# A nanobody against an oyster CDC23 homolog

The surface this nanobody covers is mostly helical, with a few loop residues, and mixes nonpolar side chains with polar and charged ones. It belongs to cell division cycle protein 23 homolog isoform X2 from Ostreidae, and the sequence may represent just one domain.

Target: MKHFFLGHIYLELQLNEEGLKIYQHLMDKGFVKSSFIVSQVAMAYNNMREVYMTVNAFTELTKMDPNRLENMDYFSNTLYIKEMRADLAHLAHRCCDIDKYREETCVVIGKCE

Starting nanobody: QVQLVETGGGLVQTGGSLRLSCKASGRTDRIAASGWFRQAPGKERDFVAKIRWPSGSTTYADSVKGRFTISRDNASNMVYLLMNNLKPEDTAVYYCAAREGFFGPLIEESDYDYWGQGTQVTVSS

Folding the sequences together gives this model.
């Protein structure tokens, strides 16, 4: 329990590697990954500019939580940087199907253009 | 895309020590965890140890805890398994494994994406 809060606090303080260590510890202790933990790992890699690991974590997140829009704007930026245009277009379609008026969706659509 | 090659296996007496090495080549920037598994004759591959990246967090099977140490050298893309106080039941083919994904407990054979060819460790009585 306290490790969830500590991991979140470290990411709020831009201590990305320390936050990743906390979440890896939780997984080693048998905690089942949650969409919250996966999203925090994705954001940690994003803050560290670890592009491949960012895409990997966000891809896992979208499988776990197919209706999620939170942080999809960050995912779209990473796909844009890696020039993964087919994946970016797919993300845009999914976001539009979920809620085409959300800010995240608008940002994702903008990355396709 | 990732190739793994184990070295360091051999014959050793009970109570002895051995260090296995695993060289990773190819797209090694994608590796989030490395592990060692072993397969005794007629048995399935069993988890031995893993190390996560970038944290360096380690996990060991209960049967080897306190005797084996997994480590990683990022500069050389090497993963090591230092095996101390070896016992006859440690006799097996040891396999190096690697995984691209960050998540999961990574204690099952199916959790890993890349595998080496294996190296034989034989512990004599």
């Amino acid at each position: 329990m306290k490790h969830f809060f500590l991991g979140h606090i470290y990411l709020e303080l831009q201590l990305n590697e320390e936050g990743l260590k906390i979440y890896q510890h939780l997984m080693d202790k048998g905690f089942v990954k949650s969409s919250f933990i996966v999203s925090q790992v994705a954001m940690a890699y994003n803050n560290m500019r670890e592009v491949y690991m960012t895409v990997n974590a966000f891809t896992e997140l979208t499988k776990m939580d197919p209706n999620r829009l939170e942080n999809m704007d960050y995912f779209s930026n990473t796909l844009y940087i890696k020039e993964m245009r087919a994946d970016l277009a797919h993300l845009a379609h999914r976001c539009c199907d979920i809620d085409k008026y959300r800010e995240e969706t608008c940002v994702v659509i903008g990355k396709c253009e | 895309q990732v190739q793994l090659v184990e070295t360091g296996g051999g014959l050793v007496q009970t109570g002895g020590s051995l260090r296995l090495s695993c060289k990773a080549s190819g797209r090694t920037d994608r590796i989030a965890a490395s592990g060692w598994f072993r397969q005794a004759p007629g048995k399935e591959r069993d988890f031995v140890a893993k190390i996560r990246w970038p944290s360096g967090s380690t996990t060991y099977a209960d049967s080897v805890k306190g005797r084996f140490t997994i480590s990683r050298d990022n500069a050389s893309n090497m993963v090591y398994l230092l095996m101390n106080n070896l016992k006859p039941e440690d006799t097996a083919v040891y396999y190096c494994a690697a995984r691209e994904g960050f998540f999961g407990p990574l204690i099952e054979e199916s959790d890993y994406d890349y595998w080496g060819q294996g190296t034989q460790v034989t512990v004599s009585s």

Numbering runs sequentially along each chain and follows no antibody scheme. All structures here are computed, and each change in binding reflects a model's assessment of the variant's interface, not a measurement.

## CDR3 and the edge of CDR2

Problem: What does p.Gly104Ile do in CDR3, where the binder's glycine only grazes target Met27?

Solution: Predicted binding is about the same. Ile104 rests against target Met27 and Val32, but the binder's Phe102 and Phe103 lose some contacts while Phe102 finds others, so gains and losses may cancel. The edit is dropped.

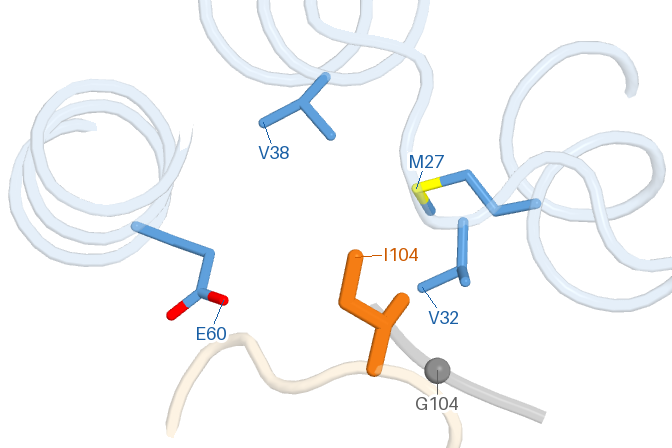
Close-up of p.Gly104Ile with target Met27, Val32, Val38 and Glu60, showing the old side chain in gray, the new in orange and target residues in blue. The close-ups each come from a single predicted structure, whose polar contacts are dashed; some don't hold up in repeat predictions, and the text doesn't count them.

Problem: Next door, binder Pro105 lightly brushes target Met27 and Asp28. How does p.Pro105Asp fare?

Solution: The model again predicts little change. Asp105 only skims target Met27, apparently finding no partner for its charge. Proline stays.

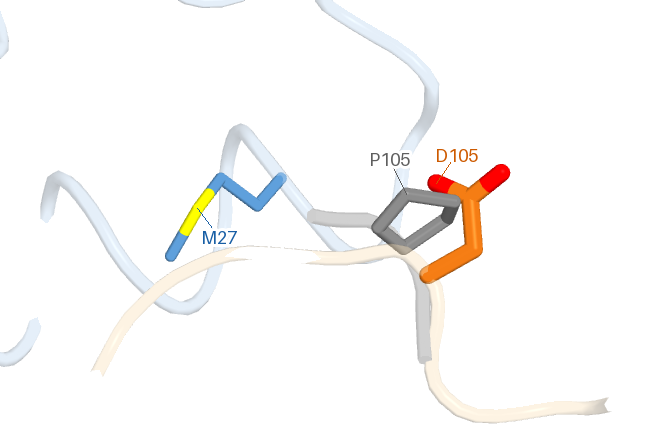
The edit p.Pro105Asp beside target Met27.

Problem: In CDR2, binder Ser57 hydrogen-bonds to target Asp28. What follows from p.Ser57Ala?

Solution: Binding is expected to hold steady. The alanine makes no lasting target contact, which suggests that the hydrogen bond contributes little. The starting design remains the best design so far.

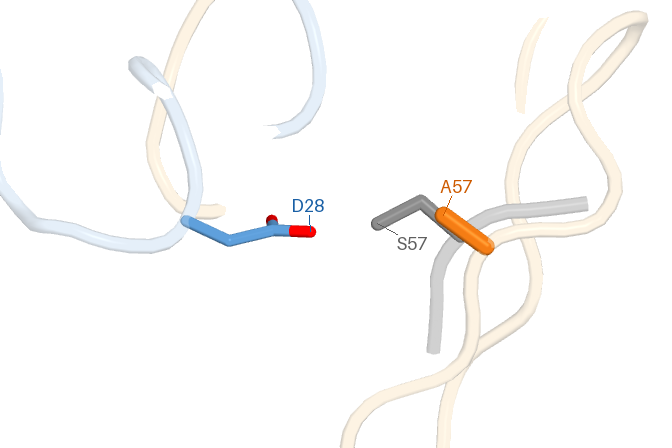
The edit p.Ser57Ala beside target Asp28.

## CDR1 and the middle of CDR3

Problem: Binder Arg30 in CDR1 lies against target Tyr52. What is the effect of p.Arg30Trp?

Solution: This edit is predicted to boost binding. Trp30 keeps target Tyr52 and also reaches Val55 and Met84, while binder Asp29 settles against Tyr52 and binder Glu100 gains a backbone hydrogen bond with target Asn56. A broad ring probably covers this largely nonpolar patch better than a flexible, charged chain. The variant becomes the best design so far.

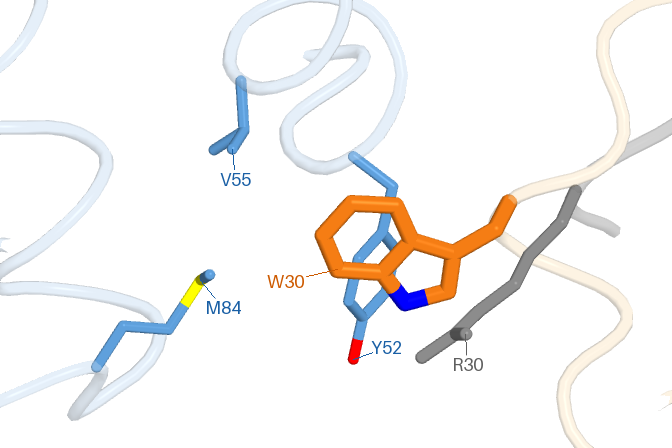
The edit p.Arg30Trp with target Tyr52, Val55 and Met84.

Problem: Binder Asp29 touches target Tyr52, Ser57 now only grazes target Gln24 and Asp28, and Phe103 contacts target Met27, Lys33, Val38, Val41 and Glu60. What comes of p.Asp29Glu/p.Ser57Ala/p.Phe103Gly?

Solution: Together they leave predicted binding essentially unchanged. Glu29 stays on target Tyr52, while Ala57 and Gly103 scarcely touch the target. Binder Phe102 picks up target Met27 and Val38, perhaps making up for the missing ring. None of the edits is kept.

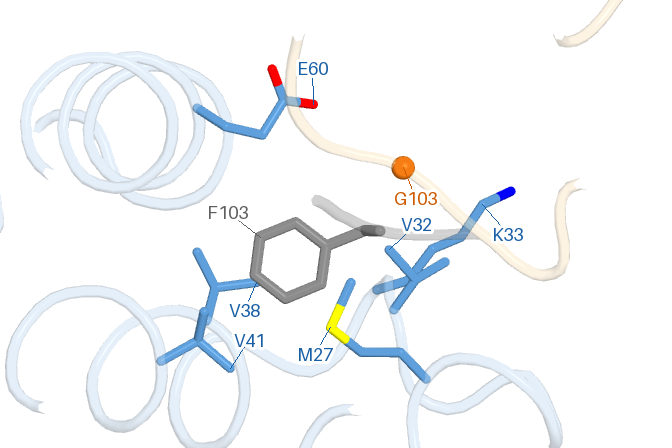
The edit p.Phe103Gly with target Met27, Val32, Lys33, Val38, Val41 and Glu60.

Problem: With binder Asp29 lying against target Tyr52, what does p.Asp29Phe do?

Solution: It is predicted to diminish binding sharply, and the model finds no reliable placement for the nanobody. Since glutamate was tolerated in the previous step, this site may prefer an acidic side chain to a bulky nonpolar one. Aspartate stays.

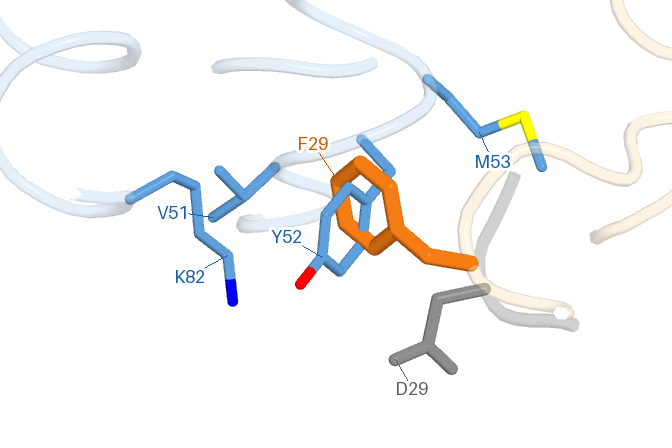
The edit p.Asp29Phe, overlaid on the earlier design's pose, with target Val51, Tyr52, Met53 and Lys82.

Problem: Binder Gly104 still makes only glancing contact with target Met27. How does p.Gly104His compare?

Solution: Histidine is predicted to diminish binding and is discarded. The modelled complex is too uncertain for contacts to explain why. Isoleucine was tolerated earlier, so the ring's shape or polarity is a likelier cause than simply having a side chain.

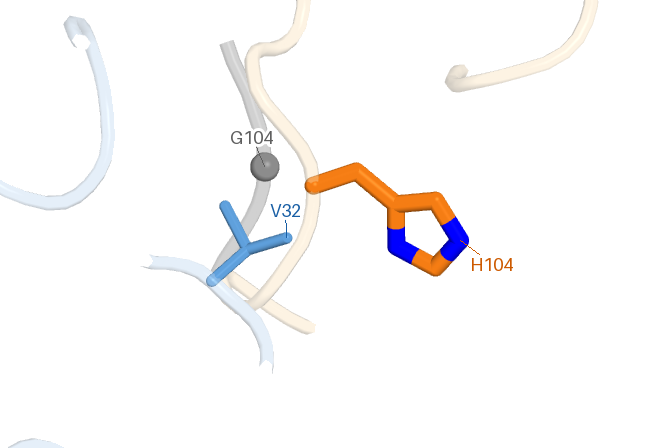
The edit p.Gly104His near target Val32.

Problem: Binder Asp29 touches target Tyr52, Ala32 touches target Met53, and Phe103 spans target Met27, Lys33, Val38, Val41 and Glu60. What happens with p.Asp29Leu/p.Ala32Tyr/p.Phe103Tyr?

Solution: The trio is predicted to diminish binding greatly, and no trustworthy arrangement emerges. Another nonpolar residue at binder position 29, crowding at 32 or the added hydroxyl at 103 could each contribute, and this step cannot separate them. The best design so far still carries only p.Arg30Trp.

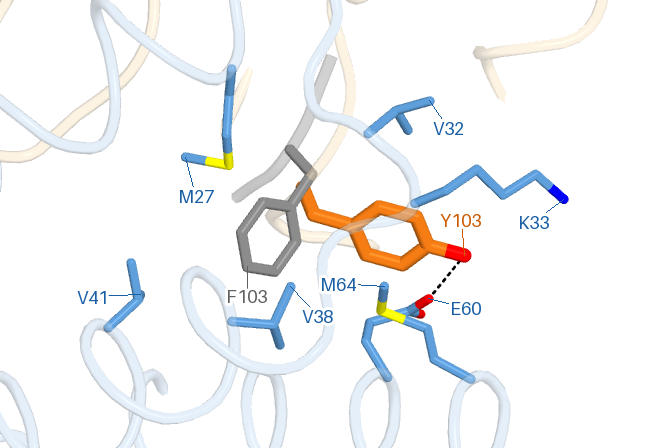
The edit p.Phe103Tyr with target Met27, Val32, Lys33, Val38, Val41, Glu60 and Met64.

## CDR2 and the helix it faces

Problem: Binder Pro54 now sits on target Tyr45 and Met48, Ser57 skims target Gln24 and Asp28, and Phe103 has the contacts just described. What does p.Pro54Ile/p.Ser57Thr/p.Phe103Leu bring?

Solution: The combination is predicted to boost binding, and all three edits are carried forward. Ile54 nestles against target Leu20, Tyr45 and Glu50, while Thr57 and Leu103 touch the target only lightly. Binder Phe102 trades target Leu20, Gln24 and Tyr45 for Met27 and Asn56. A better nonpolar fit at binder position 54 is plausible, but no edit can take the credit alone.

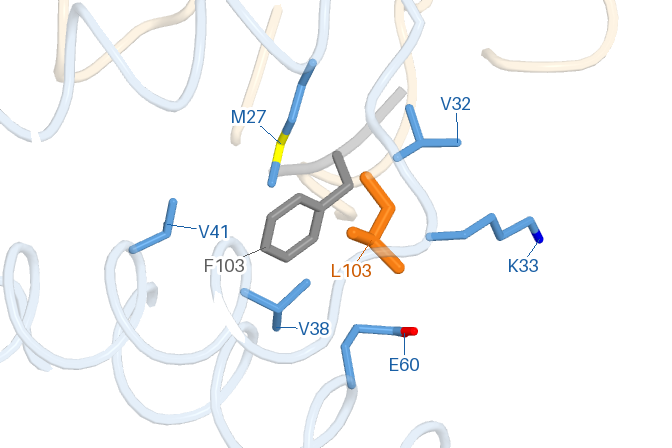
The edit p.Phe103Leu with target Met27, Val32, Lys33, Val38, Val41 and Glu60.

Problem: Binder Lys50 and Arg52 both form salt bridges with target Asp28, Arg52 also leans on target Gln24, and Glu100 grazes target Met53 and Asn56. How does p.Lys50Arg/p.Arg52Gln/p.Glu100His fare?

Solution: This set is predicted to diminish binding steeply and is dropped. Arg50 keeps its salt bridge and His100 makes a backbone hydrogen bond with target Asn56, but Gln52 retains only the contact with target Gln24. Binder Ser55 also loses its hydrogen bond to Gln24. The missing salt bridge is a likely cause, though it is not isolated here.

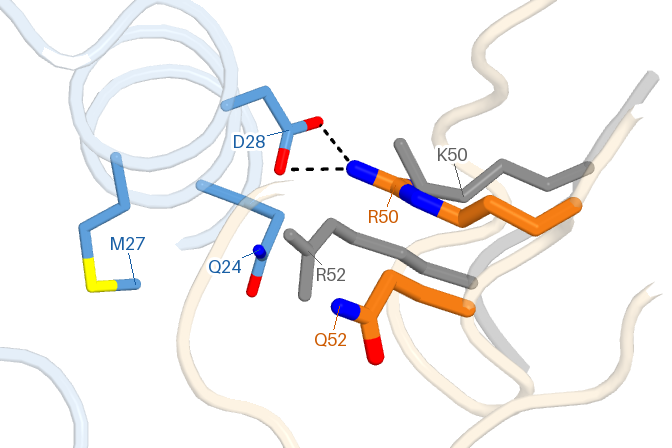
The edits p.Arg52Gln/p.Lys50Arg with target Gln24, Met27 and Asp28.

Problem: What does p.Arg52Asp do alone, replacing the binder arginine that meets target Gln24 and Asp28?

Solution: The prediction is for greatly diminished binding, with no dependable model of the complex. A negative charge would both forfeit the salt bridge and repel target Asp28. Arginine stays.

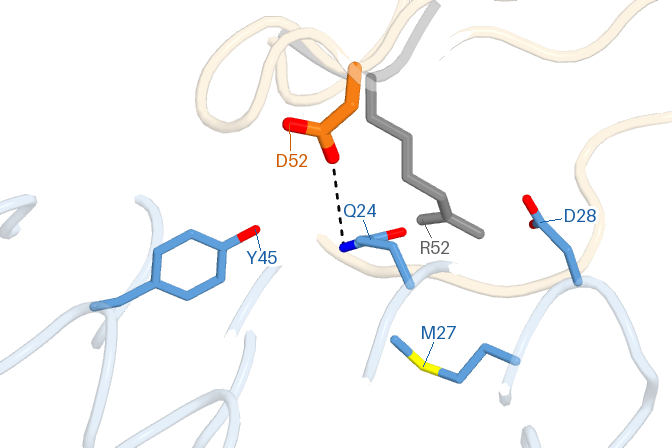
The edit p.Arg52Asp with target Gln24, Met27, Asp28 and Tyr45.

Problem: And what of p.Arg52Asn, which puts a neutral amide in place of those same contacts with target Gln24 and Asp28?

Solution: It too is predicted to diminish binding severely, leaving the placement uncertain, and is set aside. Repulsion therefore cannot be the whole explanation. The site seems to need arginine's positive charge, its reach, or both.

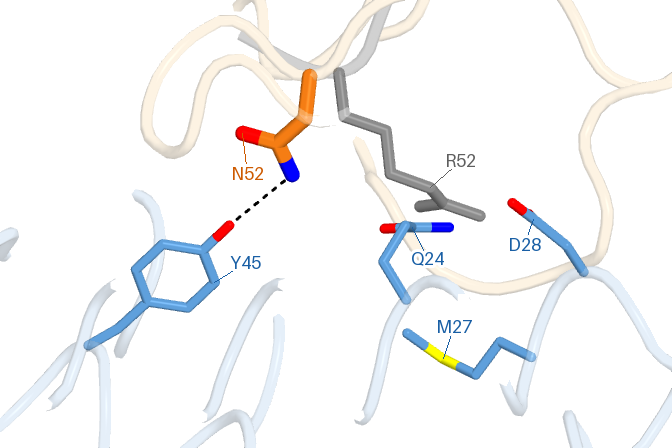
The edit p.Arg52Asn with target Gln24, Met27, Asp28 and Tyr45.

Problem: Alongside binder Arg52 and its bridge to target Asp28, Ser55 touches target Leu20 and Lys21 and hydrogen-bonds to Gln24, while Thr57 brushes target Lys21, Gln24 and Asp28. What results from p.Arg52Leu/p.Ser55Met/p.Thr57Asp?

Solution: The model expects far weaker binding and settles on no convincing complex. Losing the arginine could suffice, judging by the single edits, so the other two cannot be assessed. The best design so far is unchanged.

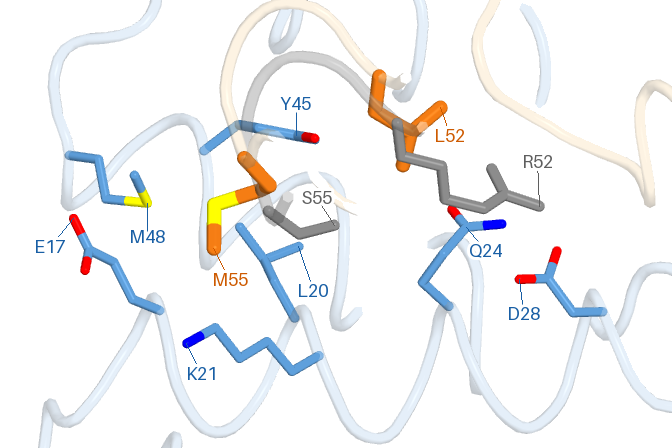
The edits p.Ser55Met/p.Arg52Leu with target Glu17, Leu20, Lys21, Gln24, Asp28, Tyr45 and Met48.

## The flanks of CDR3 and CDR1

Problem: Binder Pro105 now rests on target Asp28. What does p.Pro105Ile do?

Solution: Isoleucine is predicted to boost binding strongly and joins the best design so far. It keeps target Asp28 and extends to Gly30. Hydrogen bonds also appear between binder Asp29 and target Tyr52, and between the backbone of binder Phe102 and target Asn56. Aspartate here made little difference on the starting design, so the benefit probably comes from branched nonpolar packing more than from removing proline.

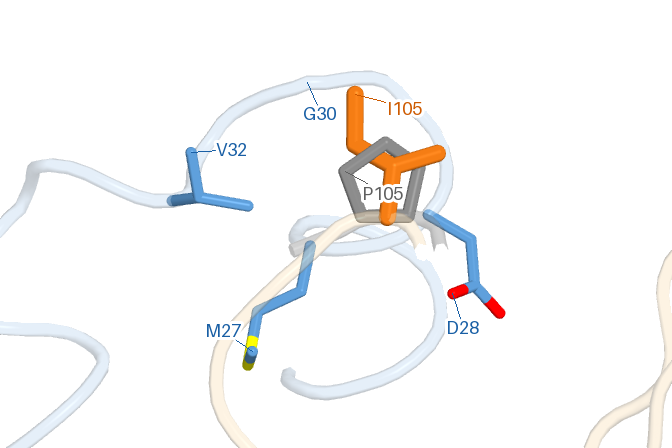
The edit p.Pro105Ile with target Met27, Asp28, Gly30 and Val32.

Problem: Binder Asp29 now both touches and hydrogen-bonds to target Tyr52. What is the effect of p.Asp29Glu alone?

Solution: Predicted binding hardly moves. Glu29 keeps the contact but loses the hydrogen bond, suggesting that this bond is dispensable. Aspartate is retained.

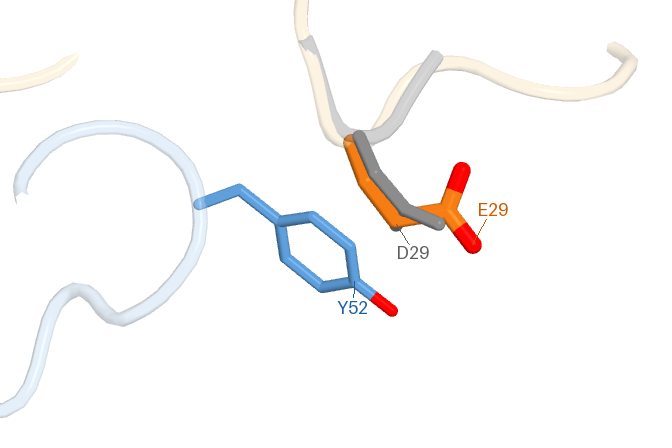
The edit p.Asp29Glu beside target Tyr52.

Problem: Binder Gly101 just brushes target Asn56. What comes of p.Gly101Tyr?

Solution: Tyrosine is predicted to diminish binding heavily and is not kept. With no credible complex to inspect, the reason is uncertain. The ring may lack room, or the loop may need glycine's flexibility to position binder Phe102.

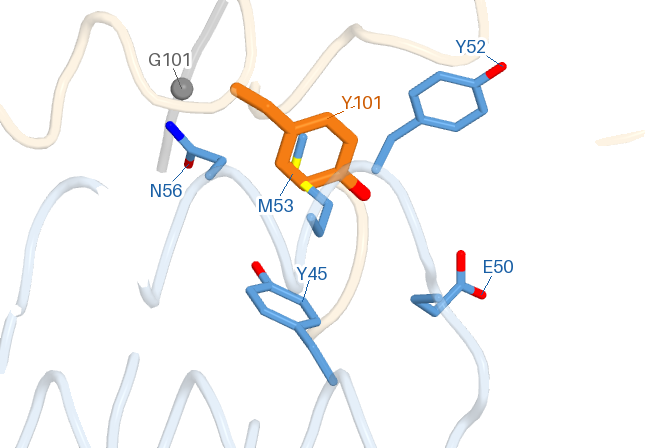
The edit p.Gly101Tyr, overlaid on the earlier design's pose, with target Tyr45, Glu50, Tyr52, Met53 and Asn56.

## The whole interface

The best design overall carries p.Arg30Trp/p.Pro54Ile/p.Ser57Thr/p.Phe103Leu/p.Pro105Ile. It is predicted to bind much better than the starting nanobody, and its interface is modelled with confidence.

Final nanobody: QVQLVETGGGLVQTGGSLRLSCKASGRTDWIAASGWFRQAPGKERDFVAKIRWISGTTTYADSVKGRFTISRDNASNMVYLLMNNLKPEDTAVYYCAAREGFLGILIEESDYDYWGQGTQVTVSS

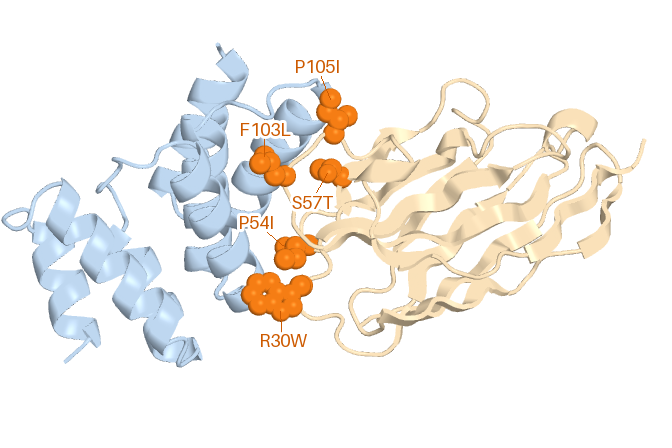
The final complex, with the target in pale blue, the binder in pale orange and the side chains that differ from the start as orange spheres.

The predictions favor a charged anchor with nonpolar packing around it. Binder Lys50 and Arg52 pair with target Asp28, and every variant lacking Arg52 fares much worse. Single edits support a broad aromatic at binder position 30, covering target Tyr52 and Val55, and a branched nonpolar residue at 105, against target Asp28 and Gly30.

Binder Phe102, never edited, occupies a patch including target Met27, Val38, Val41 and Tyr45, and binder Ser55 hydrogen-bonds to target Gln24. Binder Ile54 covers target Leu20, Tyr45, Glu50 and Met53, though its benefit is predicted only together with Thr57 and Leu103. Binder positions 57 and 103 appear to tolerate smaller side chains.

The predictions also favor keeping an acidic residue at binder position 29 and glycine at 101. They argue against phenylalanine at 29, tyrosine at 101, histidine at 104, and a neutral or acidic replacement for the binder's Arg52.